Side-chain swaps in a nanobody against the sulfur carrier protein ThiS

The target was the sulfur carrier protein ThiS from a Fulvivirga species.

Target sequence: MDVSVNHESYQLDETINLQRLIERLDLSESGIAIAINNVIINRSDWRQTQLSDRDNILIIQAVQGG

Starting nanobody, numbered sequentially along the chain: QVQLVESGGGLVQAGGSLRLSCTASGRTSSIVRVAWFRQAPGKERDRVSAIKILLGGTWYHDSVKGRFTISRDNAKNTVYLQMNSLKPEDTAVYYCAARPISSDPDTDAYDYWGQGTQVTVSS

Predicted starting complex, target first:
């Protein structure tokens, strides 16, 4: 299964959900926003959001406030 | 498959600086983290610094924090370790290691390793 994350291709050896992808990418779960195919995915939905082949995933780091 | 090649090691006097490079080739788009390790004779191999490829988060061992800086140039598939204010205790073989997206995130495993570059800091 191939996905695009921030315009870079990644080969995944299994079908995984969005939460699992975030863990595999070694990302902090706080301070980021995620869209799949231009649709924002709320953090509460990450575990239920199954990835599909050729999904386009955008991960944006929010500005950290004081 | 990914191959890693380190460069930039050498002999330097205490207080000096070196910049190590780790250049990756092969299927580099699968890499999510790169780290530098070092091993002195008779000692265990220790992680010195790491960088997360997607968003650029960095980590440093306390013994090098403030002296070493890890950075990346994704266009060149290269990760750098800028080592300043070097001490004789920094003498070691330095290894570049890379972690692919397929690795279990609950482990601290690195699947790809370079051959190492010697850094020797004389007093």
């Amino acid at each position: 299964m191939d996905v695009s994350v921030n315009h870079e291709s990644y080969q995944l050896d299994e079908t995984i959900n969005l939460q699992r992808l975030i863990e595999r990418l070694d990302l902090s779960e706080s301070g980021i926003a995620i869209a799949i195919n231009n649709v924002i995915i709320n953090r509460s939905d990450w575990r239920q959001t199954q990835l599909s082949d050729r999904d386009n995933i955008l991960i944006i780091q929010a500005v950290q406030g004081g | 498959q990914v191959q890693l090649v380190e460069s930039g090691g050498g002999l330097v006097q205490a207080g000096g600086s070196l910049r190590l490079s780790c250049t990756a080739s092969g299927r580099t788009s699968s890499i999510v983290r790169v780290a530098w390790f070092r091993q002195a004779p008779g000692k265990e191999r220790d992680r010195v610094s790491a960088i997360k490829i997607l968003l650029g988060g960095t980590w440093y061992h306390d013994s090098v924090k403030g002296r070493f800086t890890i950075s990346r140039d994704n266009a060149k598939n290269t990760v750098y370790l800028q080592m300043n204010s070097l001490k004789p205790e920094d003498t070691a073989v330095y290894y570049c290691a890379a972690r692919p997206i397929s690795s279990d995130p609950d482990t601290d495993a690195y699947d790809y390793w370079g051959q190492g570059t010697q850094v020797t800091v004389s007093s």

Binding was never measured; every structure and effect described here came from computational prediction.

The first mutant changed Leu54 to Asp in the binder's CDR2, which the model suggested would diminish binding. The leucine had rested against Val5, Asn6 and Leu27 of the target, and with aspartate no reliable pose emerged. A carboxylate is costly to remove from water, and these largely nonpolar neighbors probably offered little in return.

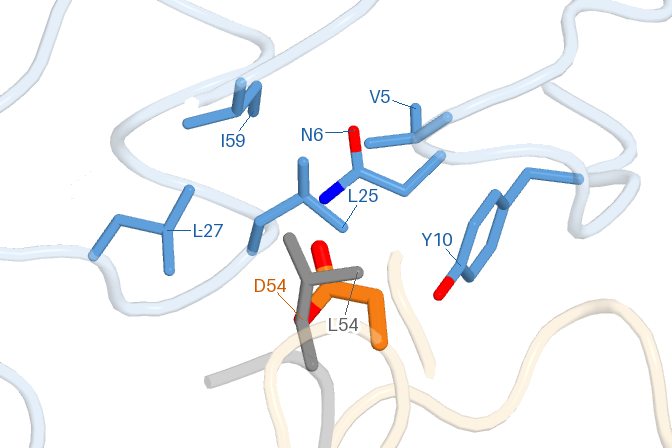
Leu54 to Asp near target Val5, Asn6 and Leu27, with the old side chain gray, the new one orange and target residues blue. Each close-up shows one of several predicted models, with close polar atoms joined by dashes; only those that persist from model to model count as bonds in the text.

Ser30 to His in CDR1, Leu55 to Phe in CDR2 and Ile101 to Phe in CDR3 together strengthened the predicted interaction. Where serine had made no lasting contact, His30 lay against the target's Tyr10 and hydrogen-bonded to its Ser9 backbone. Phe55 kept the leucine's contacts with target Leu27 and Gln61 and added Ile32 and Ile59. Phe101 retained the isoleucine's packing on target Tyr10, Leu12, Arg24 and Leu25 and its backbone hydrogen bond to Arg24, and also reached Leu21.

The larger rings plausibly covered more nonpolar surface, though no swap could be credited alone. The binder's Lys52 lost a hydrogen bond to the target's Asp26 backbone, and the binder's Leu54 lost touch with target Val5 and Asn6. This mutant became the parent.

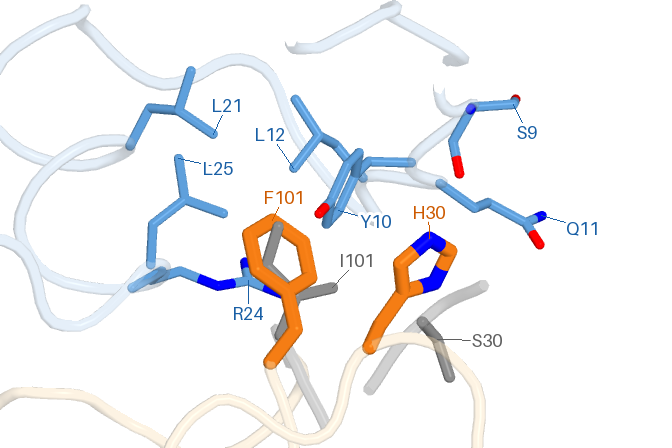
Ile101 to Phe and Ser30 to His, with target Ser9, Tyr10, Leu12, Leu21, Arg24 and Leu25.

Carrying His30 to Ser and Phe101 to Leu, the binder was expected to attach less firmly. The model could not place it with confidence. Both swaps removed rings that had touched the target's Tyr10, and either could have been responsible.

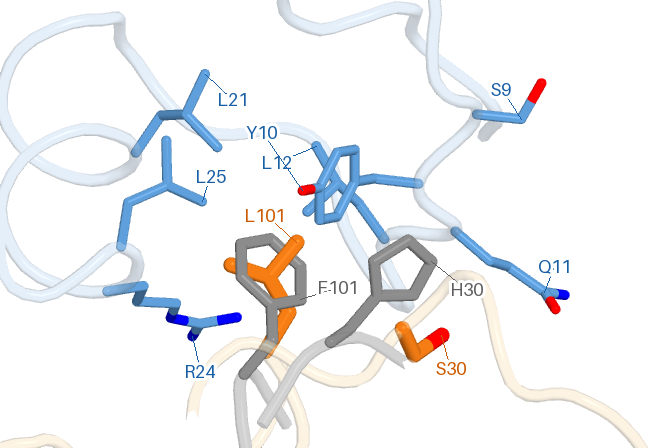
Phe101 to Leu and His30 to Ser around target Ser9, Tyr10 and Leu21.

Phe101 to Met, according to the model, likely reduced binding, and the pose was again uncertain. Methionine is hydrophobic but slender and flexible, so the result suggested that the patch around the target's Tyr10, Leu12, Leu21 and Leu25 preferred a broad, rigid ring.

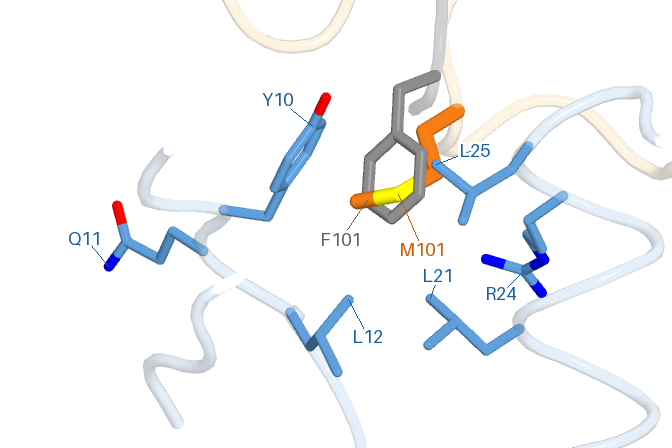
Phe101 to Met among target Tyr10, Leu12, Leu21 and Leu25.

The computed effect of Val32 to His, in CDR1, was a far weaker interaction. The valine had sat against Leu25 and Asp26 of the target, whereas histidine gave no dependable complex. A bulkier, more polar group may not have fitted there.

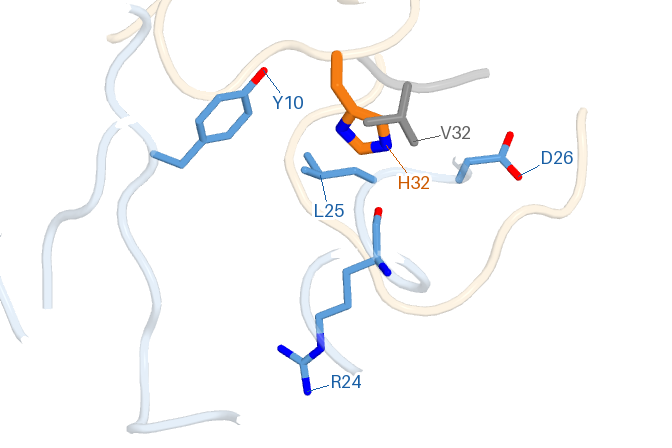
Val32 to His beside target Leu25 and Asp26.

With Arg33 to Pro, Phe55 to Trp and Phe101 to Thr, the binder was predicted to hold much less firmly. No convincing pose remained. Proline could not replace the arginine's salt bridge to target Asp26, threonine offered less nonpolar surface, and tryptophan may have crowded the site by target Leu27 and Ile59. Their separate costs were unknown.

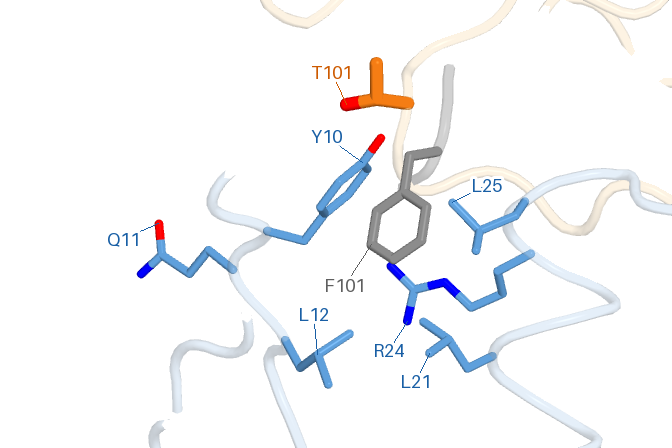
Phe101 to Thr near target Tyr10, Leu21 and Leu25, with the mutant laid onto the parent's pose.

Ser103 to Gly and Pro105 to Trp, both in CDR3, likely diminished binding in the model's estimate. The serine had only grazed the target's Arg24, but the proline had lain against Arg20, Glu23 and Arg24 on its helix. The mutant's position was unresolved; added loop flexibility or the bulk of tryptophan might have been the cause.

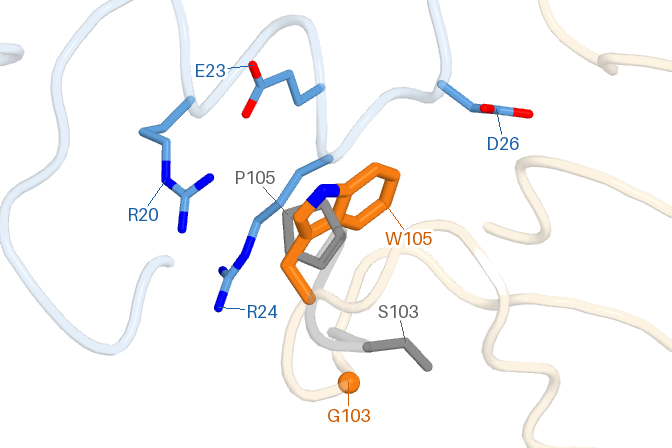
Pro105 to Trp and Ser103 to Gly beside target Arg20, Glu23 and Arg24.

Leu54 to Met strengthened the modelled interaction. In the parent, the leucine had packed only on the target's Leu27, while methionine touched Leu25 as well. Its longer, unbranched chain apparently reached further while keeping the nonpolar character that aspartate had lacked. The swap was carried forward.

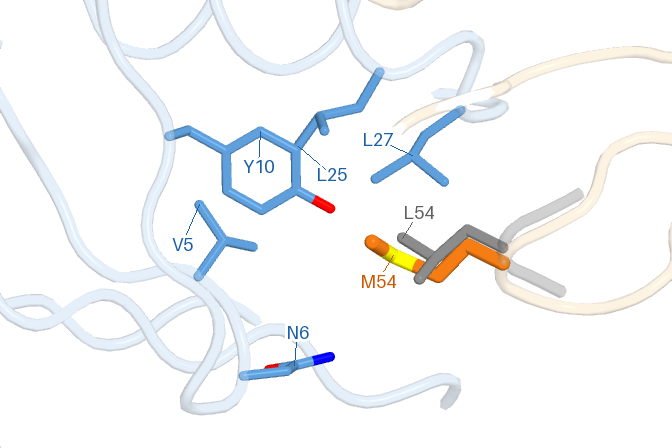
Leu54 to Met beside target Leu25 and Leu27.

Bearing Met54 to Phe, Phe101 to Gly and Asp106 to Asn, the binder was expected to attach far less firmly, and it found no settled pose. Glycine removed the ring at 101, asparagine gave up the charge that had paired with target Arg20, and phenylalanine put a rigid group where methionine had met target Leu25 and Leu27. Any of these could have contributed.

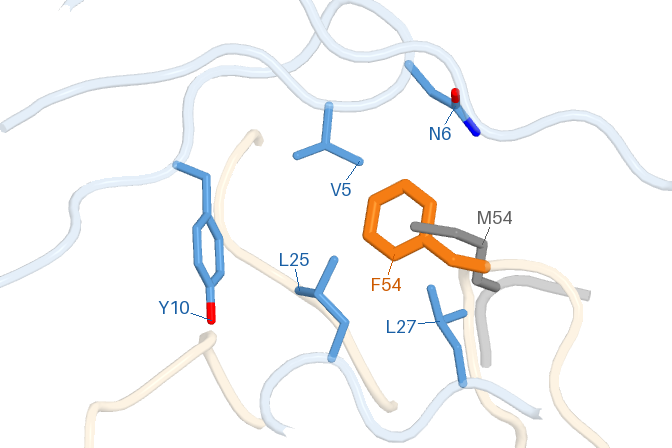
Met54 to Phe near target Leu25 and Leu27.

The model indicated that Phe101 to Trp likely lowered affinity. Tryptophan packed on the same target residues as phenylalanine, but the backbone hydrogen bond to Arg24 disappeared. The larger ring may have nudged the loop out of alignment, so aromatic character alone seemed insufficient.

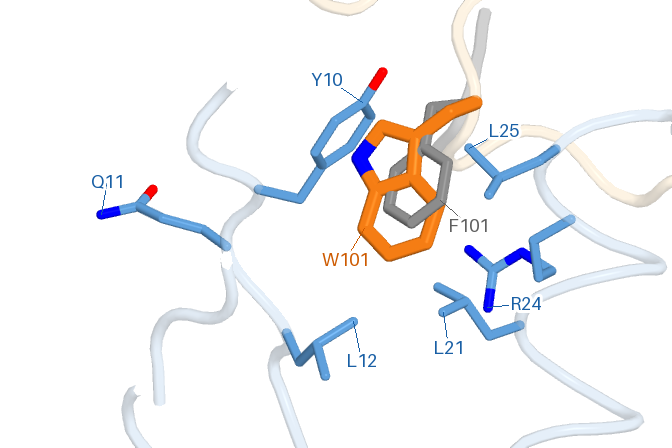
Phe101 to Trp among target Tyr10, Leu21, Arg24 and Leu25.

Arg33 to Lys, Phe101 to Ser and Ser102 to Gln greatly weakened the predicted interaction. No trustworthy structure was obtained. Lysine preserved the charge facing target Asp26, and Ser102 had only brushed target Arg24, so the small polar residue at 101 was a likely, though unproven, cause.

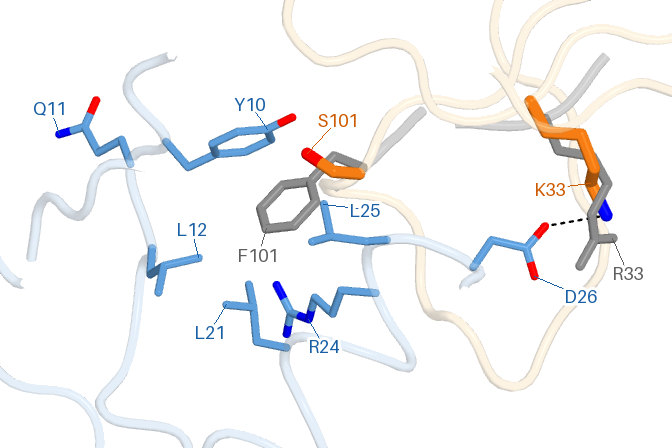
Phe101 to Ser and Arg33 to Lys, with target Tyr10, Leu25 and Asp26.

Carrying Arg33 to Lys and Phe101 to Tyr, the binder was computed to attach less firmly. Lysine maintained the salt bridge to target Asp26. Tyrosine still touched target Tyr10 and hydrogen-bonded to the Gln11 backbone, but it left Leu12, Leu21, Arg24 and Leu25. The binder's His30 also lost its hold on target Ser9 and Tyr10. The hydroxyl may have drawn the ring out of the nonpolar patch, although the swaps were not tested separately.

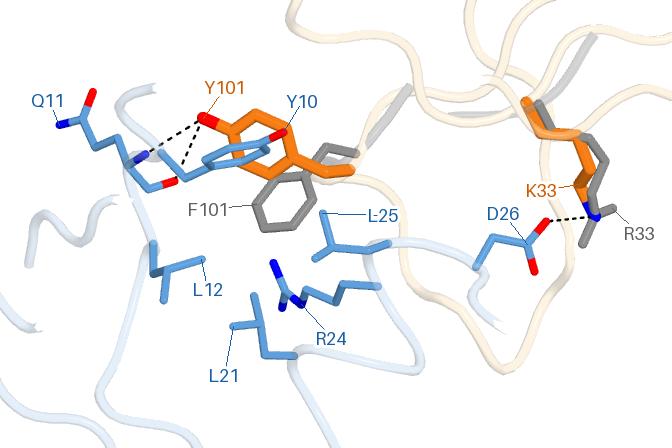
Phe101 to Tyr and Arg33 to Lys, with target Tyr10, Gln11, Leu21 and Asp26.

Lys52 to Tyr, Phe55 to Tyr and Asp104 to Thr, by the model's account, likely cut binding sharply. Tyr52 stayed against target Asp26, but Tyr55 kept only Gln61, losing the parent's contacts with target Leu27, Ile59 and Ile60. The salt bridges from binder Asp104 and Asp106 to target Arg20 both vanished. New bonds from binder Arg99 to target Arg24 and Asp26 evidently did not make up for the lost packing and charge pairing.

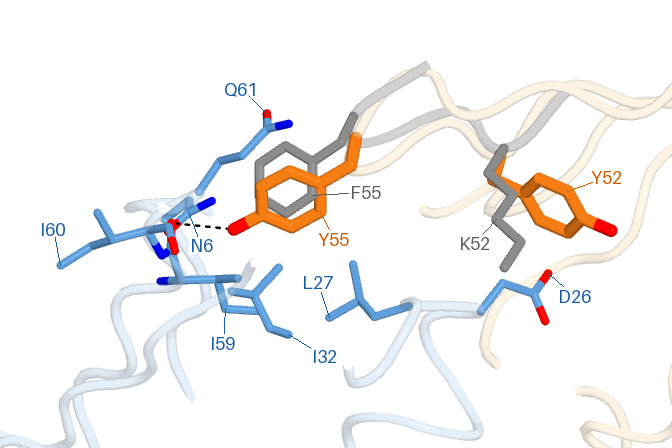
Phe55 to Tyr and Lys52 to Tyr, with target Asp26, Leu27, Ile59, Ile60 and Gln61.

The predicted effect of Gly57 to Gln in CDR2 and Pro100 to Thr in CDR3 was a stronger interaction. Neither original residue had engaged the target steadily. Gln57 hydrogen-bonded to the target's Ser28, while Thr100 just grazed its Arg24. The new bond may have helped, even though the binder's Asp104 lost its salt bridge to target Arg20. Both swaps entered the parent.

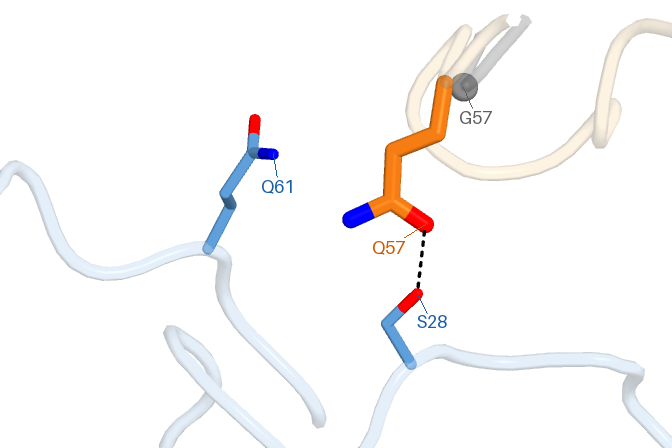
Gly57 to Gln, with target Ser28 and Gln61.

With Ser29 to Pro, Thr58 to Pro and Ser102 to Asp, the binder was expected to attach more firmly. Asp102 turned a glancing contact with the target's Arg24 into a salt bridge, and binder His30 gained a hydrogen bond to target Glu8. Neither proline made steady contact, although they may have stiffened their loops. The charge pair was a plausible but untested explanation, and all three swaps were kept.

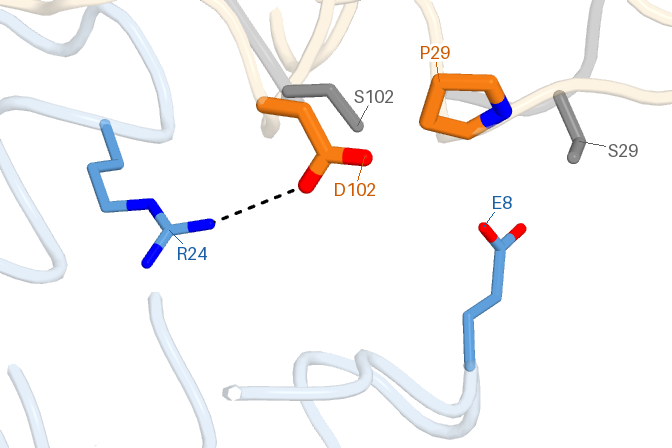
Ser102 to Asp and Ser29 to Pro, with target Arg24 and Glu8.

His30 to Asn, Met54 to Lys and Phe101 to Gln likely diminished binding greatly, the model suggested. It could not locate the binder reliably. The swaps removed a ring from beside target Glu8 and Tyr10 and brought charged or polar groups to sites lined by target leucines, which probably undermined the packing.

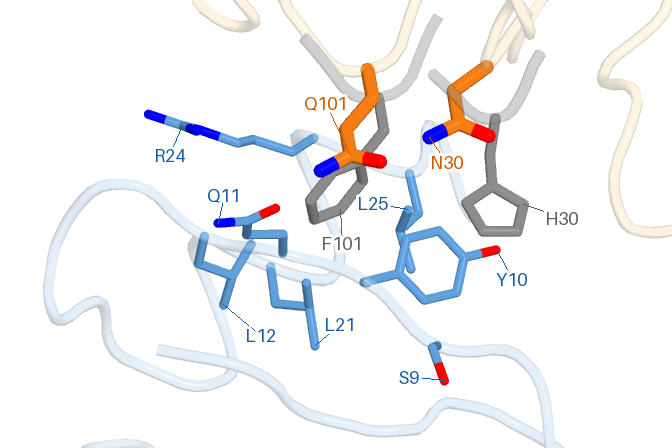
Phe101 to Gln and His30 to Asn around target Ser9, Tyr10, Leu21 and Leu25.

The best design carried Pro29, His30, Met54, Phe55, Gln57, Pro58, Thr100, Phe101 and Asp102. It was predicted to bind far better than the starting nanobody, with a confidently modelled interface.

Final sequence: QVQLVESGGGLVQAGGSLRLSCTASGRTPHIVRVAWFRQAPGKERDRVSAIKIMFGQPWYHDSVKGRFTISRDNAKNTVYLQMNSLKPEDTAVYYCAARTFDSDPDTDAYDYWGQGTQVTVSS

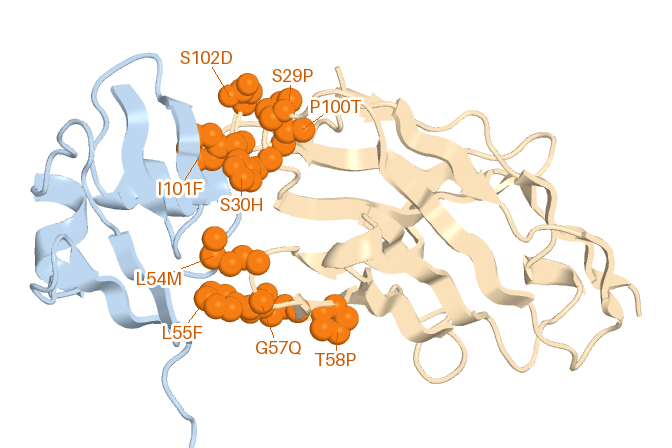
The final complex, with the target pale blue, the binder pale orange and side chains that differ from the start as orange spheres.

Overall, the predictions favored nonpolar packing flanked by complementary charges. At binder position 101 they preferred phenylalanine against target Tyr10, Leu12, Leu21 and Leu25, with a backbone hydrogen bond to Arg24; methionine and tryptophan each did worse. They favored flexible, nonpolar Met54 against target Leu25 and Leu27, Phe55 against Leu27, Ile59, Ile60 and Gln61, and compact Val32 against Leu25.

Around this core, the favored binder set His30 by target Glu8, Ser9 and Tyr10, and a positive charge at 33 by Asp26. It faced the target's helix with Pro105, Asp102 paired with Arg24, and Asp106 paired with Arg20, despite the nearby Glu23. The predictions argued against aspartate at 54 and histidine at 32 and, less directly because other swaps came along, against small or polar residues at 101 and a hydroxyl on the ring at 55.